Nanobody design against a VOC domain-containing protein

Target, a VOC domain-containing protein: MNRPIHFEIPAEKPERAMRFYEKVFGWKFERWGGPMEYWTINTGTSEPGINGGLMTRRDPAQPCVNTMDVADLDATVGIVEGAGGQCVVPKMPIPGIGWLAYFKDTEGHIFGAMQADPAAK

Starting nanobody, numbered sequentially along the chain: QVQLVETGGGLVQAGGSLRLSCAASGRTFSIKVMAWFRQAPGTEREFVALIWRDGSTYYADSVKGRFVISRDNDKNMAYLQMNSLKSEDTAIYYCGASEYLLGPHGWHPNPYSYWGQGTQVTVSS

Predicted starting complex, target first:
């Protein structure tokens, strides 16, 4: 809990990026079923590691993002804001997976936090 | 701050067309994506279409091939051309804008920080 569990990579040309990471690290990509151009990344199954997501980069400032798992995302919002951070994308459901929000830290870097909840809709 | 104002709603017969406009004002340089959502009585806001600053677009399956989203970056306008309208397109149409391109957020209203007051579209049979 409170550890990075997901990373996100924006790519100008997603198919080129996916071929690159498949060749270099053997990562597997699957198109996620939502309305956005987003792919899940499976980095492995048998050894310690984290999985990720890749999406189309539409703006040069679109960052790579680490996402931490948290027990209570509403409480995390309060803790982040009390520590000088800012919630920039409010809590939203990722159906069947959990609740996701995005923040800025005190350095201006974007990070995510996810509360696991199979009932999220 | 950013302010959004929708215009162009109204009553139209099934099979007809209507063009919605969304005027953005204020700190418009921060807007990365503009989108249209709609809400029928007793339902949640439903994604319709989005357009990124570079002109790329994405559409909900229910409107694909019938609706066209466009934007004029110089005038800070987004447009929704709605063709071949059906009774199920009846809703309040909202223009939304987001400063962030994070995760799989385009389908959900929460990433959109700015909203207009909405414009009613009614499709009669």
């Amino acid at each position: 809990m409170n550890r990075p569990i997901h990373f996100e990579i924006p790519a100008e040309k997603p198919e080129r990026a996916m071929r690159f990471y498949e060749k270099v690290f053997g990562w597997k990509f699957e198109r996620w079923g939502g309305p956005m151009e987003y792919w899940t990344i499976n980095t492995g199954t048998s050894e310690p590691g984290i999985n990720g997501g890749l999406m189309t980069r539409r703006d040069p400032a679109q960052p790579c993002v680490n996402t931490m798992d948290v027990a209570d995302l509403d409480a995390t919002v309060g803790i982040v804001e009390g520590a000088g951070g800012q919630c920039v994308v409010p809590k939203m459901p990722i159906p069947g997976i959990g609740w996701l929000a995005y923040f800025k830290d005190t350095e201006g870097h974007i990070f995510g936090a996810m509360q696991a909840d199979p009932a999220a809709k | 701050q950013v302010q959004l104002v929708e215009t162009g709603g109204g009553l139209v017969q099934a099979g007809g067309s209507l063009r919605l406009s969304c005027a953005a004002s204020g700190r418009t340089f921060s807007i990365k994506v503009m989108a249209w959502f709609r809400q029928a009585p007793g339902t949640e806001r439903e994604f319709v279409a989005l357009i990124w600053r570079d002109g790329s677009t994405y559409y909900a399956d229910s409107v694909k091939g019938r609706f066209v989203i466009s934007r004029d970056n110089d005038k800070n306008m987004a447009y929704l051309q709605m063709n071949s309208l059906k009774s199920e397109d009846t809703a309040i149409y909202y223009c939304g804008a987001s400063e962030y391109l994070l995760g799989p957020h385009g389908w959900h209203p929460n990433p959109y920080s700015y909203w207009g007051q909405g414009t009613q579209v009614t499709v009669s049979s």

All structures and changes in binding described here were predicted by computation, and none was measured.

Round 1 tried S56→L + H108→W on the starting nanobody. In CDR2, S56 had hydrogen-bonded to target R58, while H108 in CDR3 lay against target M92 and P93. The variant scored far below the start and was dropped. It could not be placed reliably on the target, so its contacts are unknown. Both new side chains are larger and may have crowded the interface, but neither can be singled out.

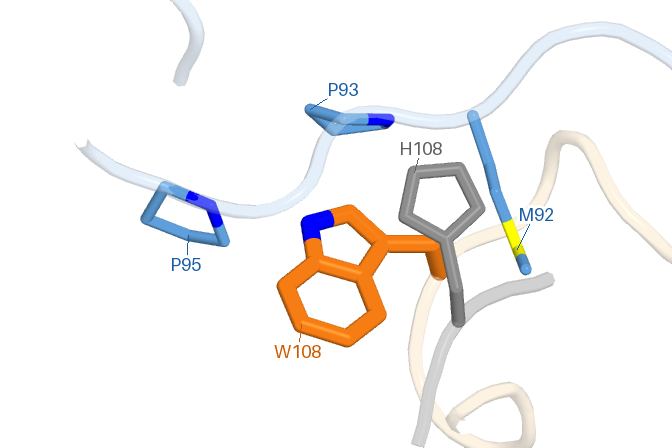
H108→W beside target M92, P93 and P95, with the old side chain gray, the new one orange and target residues blue. In every panel, a dashed line is a polar contact in that particular model; the text counts only contacts that most of the models share.

Round 2, also from the start, combined S56→D + Y100→R, replacing the serine bonded to target R58 and a CDR3 tyrosine resting on target V88. The modelled interface deteriorated sharply, and the start remained the working design. No dependable binding arrangement emerged. Arginine might be unwelcome between hydrophobic V88 and the target's positively charged K104, though that is conjecture.

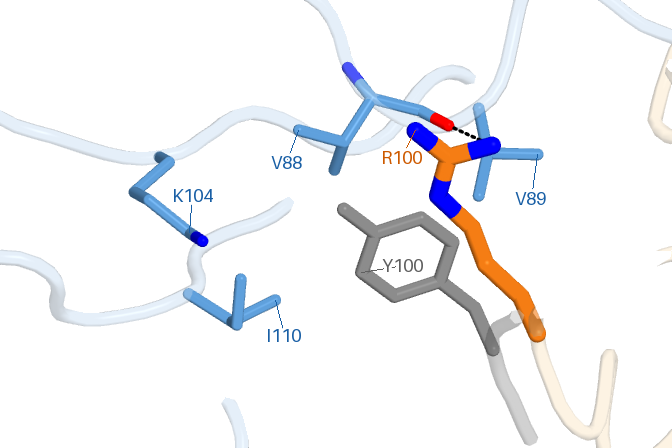
Y100→R with target V88, V89, K104 and I110.

In round 3, W52→Y + W107→D replaced two tryptophans. W52 in CDR2 had touched target M36 and R58, and W107 in CDR3 had touched target W32 and P35. The pair scored above the start and became the working design. Y52 retained only R58, and D107 only P35. Elsewhere, binder Y58 gained a hydrogen bond to target R58, and binder H105 reached target I94. Removing bulk may have let these neighbours settle more closely, although the contribution of each substitution is unknown.

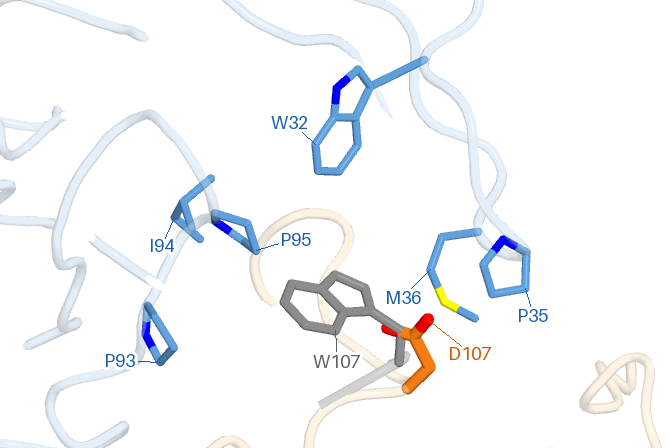
W107→D with target W32, P35, M36 and I94.

Round 4 made two CDR3 substitutions, L101→I + G106→M. L101 had lain against target R58 and Q62, with a backbone hydrogen bond to Q62, whereas G106 only grazed target M36. The modelled interface improved, and both were carried forward. I101 kept both neighbours without the backbone bond, and M106 made fuller contact with M36. Hydrophobic contact between the methionines could explain the gain, as could a stiffer loop after the loss of glycine, but the two substitutions were not tested apart.

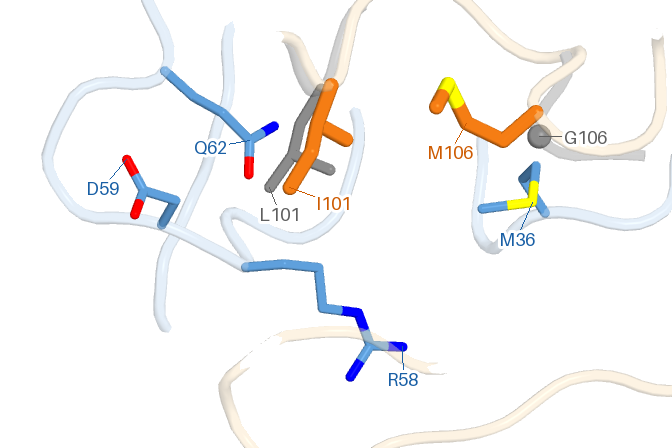
L101→I + G106→M with target M36, R58 and Q62.

Round 5 tested H105→Y alone, at a CDR3 position that touched target W32, M92 and I94. This scored above the working design and was adopted. The tyrosine kept M92 and I94 and exchanged W32 for target L100. Binder P104 gained contact with target M36, binder H108 traded its contact with target P93 for a hydrogen bond to that residue's backbone, and binder D107 left target P35. The larger aromatic ring probably filled the hydrophobic patch of methionine, isoleucine and leucine better than the more polar histidine had.

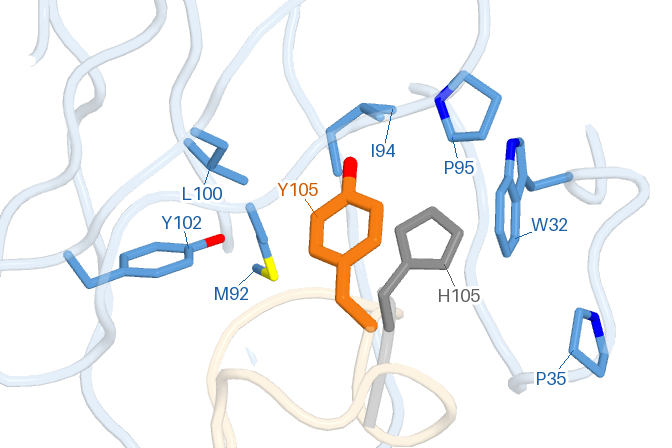
H105→Y with target W32, M92, I94 and L100.

Round 6 paired Y58→D + P111→Q. Binder Y58 in CDR2 had touched target P35 and M36 and hydrogen-bonded to target R58, and P111 in CDR3 had rested on target V89 and M92. The variant scored about level with the working design and was not kept. D58 held only M36, and Q111 only M92. Binder Y105 picked up target W32 and binder M106 made steady contact with M36, which may have offset the losses.

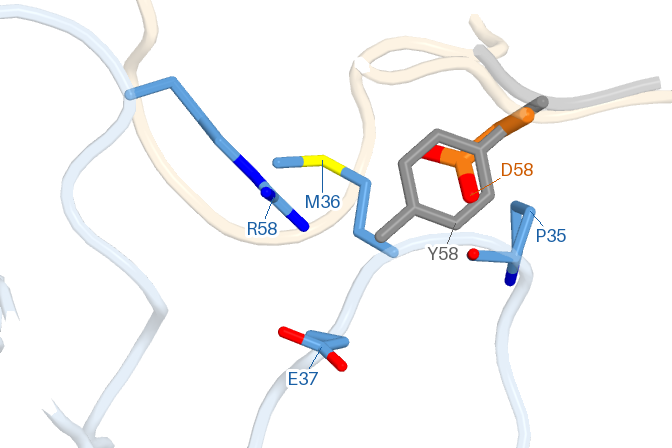
Y58→D with target P35, M36, E37 and R58.

Round 7 introduced P104→G + P109→E in CDR3. P104 had nestled against target W32, M36 and Y38, while P109 had no consistent target contact. The modelled interface deteriorated, so both prolines stayed. G104 scarcely reached those three residues, E109 found no partner, and binder Y58 lost its bond to target R58. Proline fits well against aromatic rings, making the loss at 104 a plausible cause, but removing two prolines may also have loosened the loop.

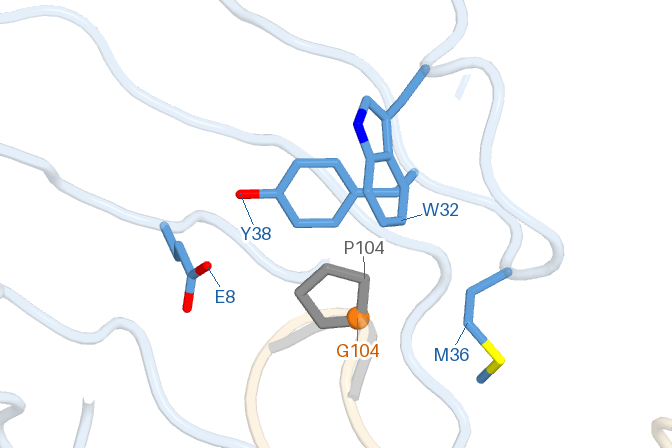
P104→G with target W32, M36 and Y38.

Round 8 isolated P111→Q, at the proline lying against target V89 and M92. The modelled interface was essentially unchanged, and the proline was retained. This time glutamine touched both residues. Binder Y105 gained target W32, while the hydrogen bonds from binder Y58 and H108 disappeared. The methylene groups of glutamine could apparently stand in for the proline ring on this surface.

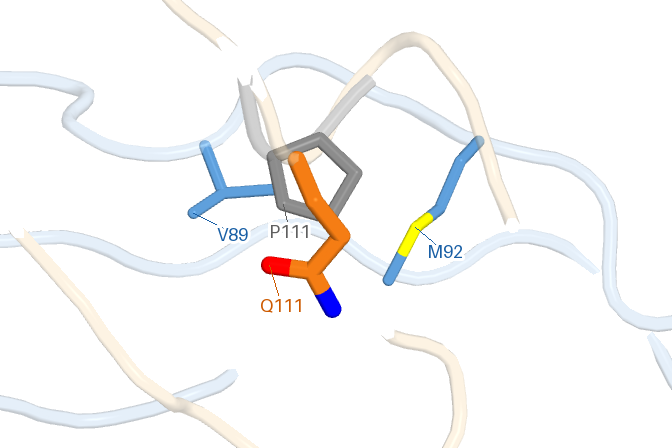
P111→Q with target V89 and M92.

In round 9, L102→Y + N110→W changed two CDR3 residues. L102 had sat among target P63, Y102 and I110, and N110 had touched target M92 and hydrogen-bonded to the backbone of target K91. The result scored far below the working design and was discarded. The binder's new tyrosine left P63 and spread onto target V88 and V89, while binder Y100 lost V88. W110 touched target P90, M92 and P93 but lacked the backbone bond. Losing that bond or accommodating the tyrosine hydroxyl among nonpolar residues could each have been costly.

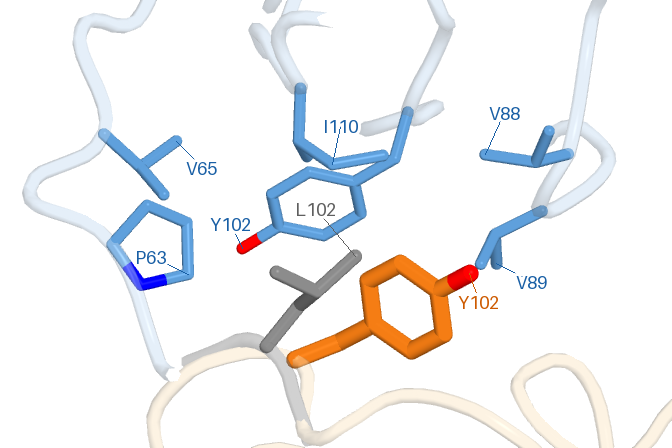
L102→Y with target P63, V88, V89, Y102 and I110.

Round 10 shortened adjacent CDR3 side chains with I101→V + L102→V. I101 had contacted target R58 and Q62, and L102 target P63, Y102 and I110. The variant scored much the same as the working design, which stayed in place. V101 kept only Q62, while V102 touched target V89 and Y102. Both positions seemed to tolerate a smaller side chain that was still hydrophobic.

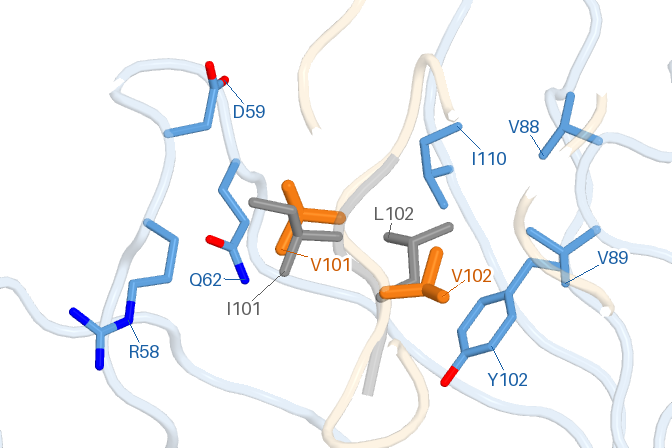
I101→V + L102→V with target R58, Q62, V89, Y102 and I110.

Round 11 took Y58→D by itself, removing the binder ring that touched target P35 and M36 and the hydroxyl bonded to target R58. The modelled interface neither improved nor deteriorated appreciably, and Y58 stayed. Aspartate touched only M36 and formed no salt bridge with R58. Binder M106 and D107 gained contact with M36 and P35 respectively, suggesting that CDR3 could cover this target loop in the tyrosine's place.

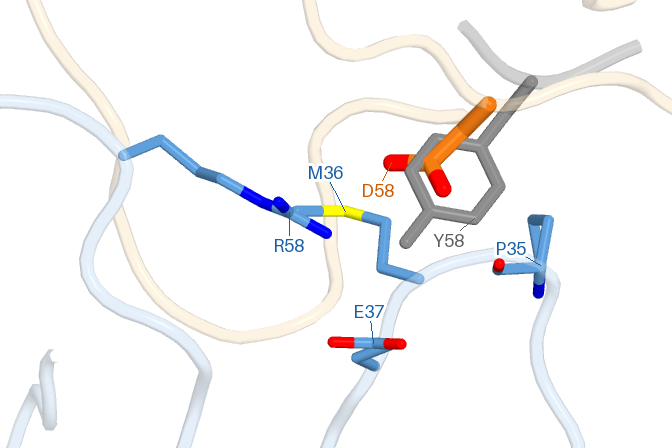
Y58→D with target P35, M36 and R58.

Round 12 applied Y52→S + P104→Y. Y52 in CDR2 had leaned on target R58, and P104 in CDR3 on target W32, M36 and Y38. A large deterioration of the modelled interface followed, and neither substitution was kept. S52 hardly reached R58, and Y104 held W32 and Y38 without M36. Binder L102 shifted from target P63 and I110 to V89, and binder Y58 lost its bond to R58. A tyrosine too large for the proline's site may have displaced CDR3, with lost support for R58 possibly adding to the cost.

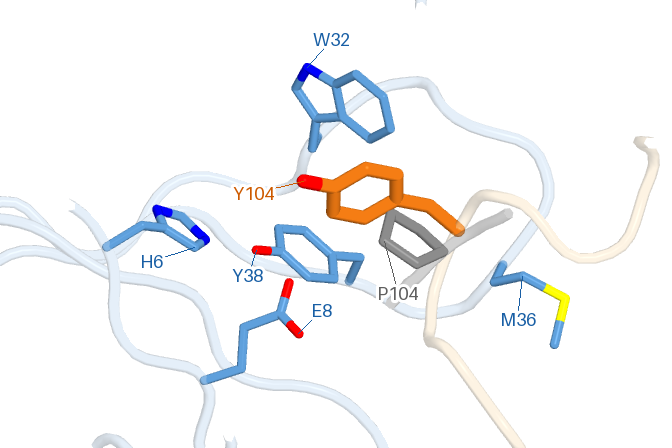
P104→Y with target W32, M36 and Y38.

Round 13 altered CDR2 with D54→H + S56→D. D54 had only brushed target R58, while S56 touched it and hydrogen-bonded to it. The pair scored on a par with the working design and was set aside. H54 lay against R58 and bonded to its backbone, and D56 formed a salt bridge with it. Binder Y58 moved its hydrogen bond from R58 to the backbone of target P35. The new polar contacts may simply have replaced old ones. Aspartate was tolerated at 56 here, which casts suspicion on Y100→R in round 2, although the surrounding sequence differed.

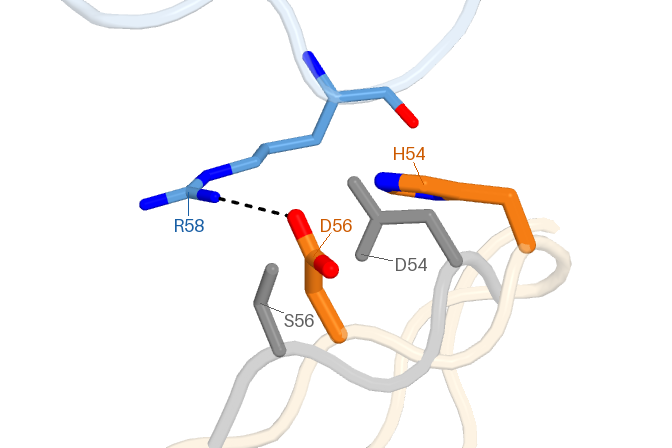
D54→H + S56→D with target R58.

Round 14 tested Y52→M, at the CDR2 tyrosine lying against target R58. There was no clear change in the modelled interface, so the tyrosine remained. Methionine kept the R58 contact, while binder I101 lost its own and binder Y58 gained a hydrogen bond to target E37. A side chain long enough to lie along the arginine appeared sufficient, with no need for an aromatic ring.

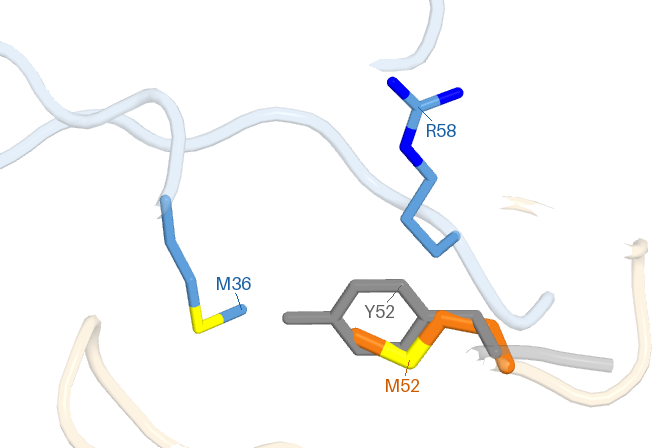
Y52→M with target M36 and R58.

In round 15, S56→G removed the CDR2 side chain that hydrogen-bonded to target R58. It scored about the same as the working design and was not adopted. Glycine made little contact with R58, and binder Y58 also lost its bond there, but binder D54 formed a salt bridge with the arginine. This long, flexible target side chain seemed able to switch among CDR2 partners.

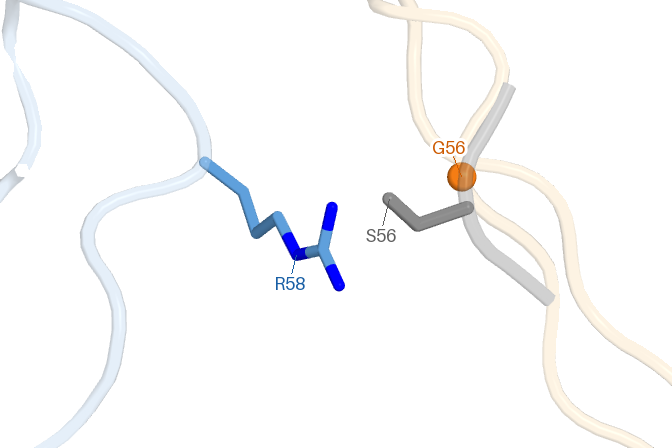
S56→G with target R58.

Round 16 combined Y58→D + L102→F. Binder Y58 had engaged target P35, M36 and R58, and binder L102 target P63, Y102 and I110. The modelled interface held roughly steady, and the working design was left as it was. D58 again touched only M36. F102 contacted target V88, V89, Y102 and I110, while binder Y100 lost V88, much as with tyrosine in round 9. An aromatic ring could therefore fit at 102, which points to the hydroxyl or N110→W as the likelier trouble in that round.

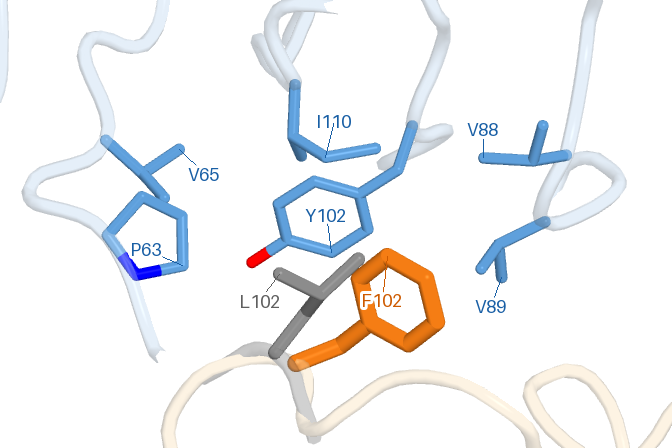
L102→F with target P63, V88, V89, Y102 and I110.

Round 17 tried L50→A + I101→V. L50 in CDR2 had touched target M36, and I101 in CDR3 target R58 and Q62. The variant scored close to the working design and was not carried forward. A50 had no lasting target contact, and V101 again kept only Q62. Binder Y105 gained target Y102 and binder D107 gained target P35, so the lost contacts were probably either minor or compensated.

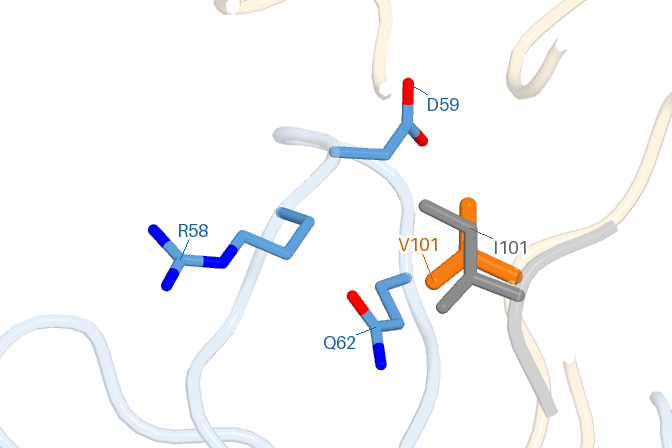
I101→V with target R58, D59 and Q62.

Round 18 made the single substitution P111→D, where the CDR3 proline rested on target V89 and M92. It scored below the working design and was rejected. Aspartate kept only M92, binder Y58 lost target M36 and R58, and binder I101 also lost R58, despite a few new CDR3 contacts. Glutamine had been tolerated even without the V89 contact, so the likelier problem was a negative charge against a hydrophobic surface.

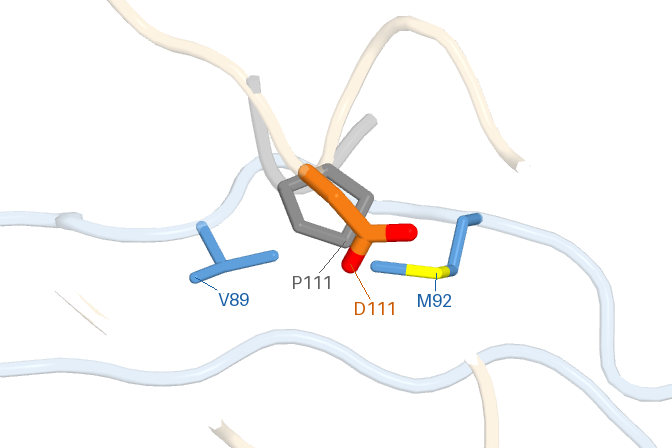
P111→D with target V89 and M92.

The best design overall was the working design from round 5, which carried W52→Y + L101→I + H105→Y + G106→M + W107→D. It scored far above the start, and its interface was predicted with confidence.

Final nanobody: QVQLVETGGGLVQAGGSLRLSCAASGRTFSIKVMAWFRQAPGTEREFVALIYRDGSTYYADSVKGRFVISRDNDKNMAYLQMNSLKSEDTAIYYCGASEYILGPYMDHPNPYSYWGQGTQVTVSS

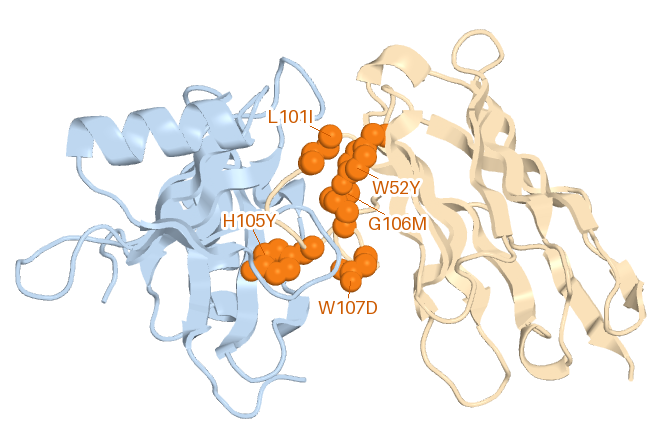
The final complex, with the target pale blue, the binder pale orange and the side chains that differ from the start as orange spheres.

For this target, the predictions favored a CDR3 that covered the hydrophobic surface with well-fitted side chains. The clearest preference was tyrosine at binder 105, against target M92, I94 and L100. Proline at binder 104 suited target W32, M36 and Y38. Binder 102 accepted leucine, valine or phenylalanine beside target Y102, binder 101 accepted isoleucine or valine beside target Q62, and binder 111 accepted proline or uncharged glutamine beside target V89 and M92. M106 and D107 arrived in favorable pairs but had no steady contacts in the final model, so their roles remained uncertain.

Polar contacts accompanied this core. Binder H108 and N110 bonded to the target backbone at P93 and K91, binder Y100 bonded to target K104, and binder K32 in CDR1, which was never varied, formed a salt bridge with target D59. Around target R58, the models accepted tyrosine or methionine at binder 52 and several arrangements of polar partners at binder 54, 56 and 58.

The predictions argued most directly against aspartate at binder 111. They also disfavored variants with glycine or tyrosine at 104, arginine at 100, or tryptophan at 108 or 110, though each of those was tested only alongside another substitution.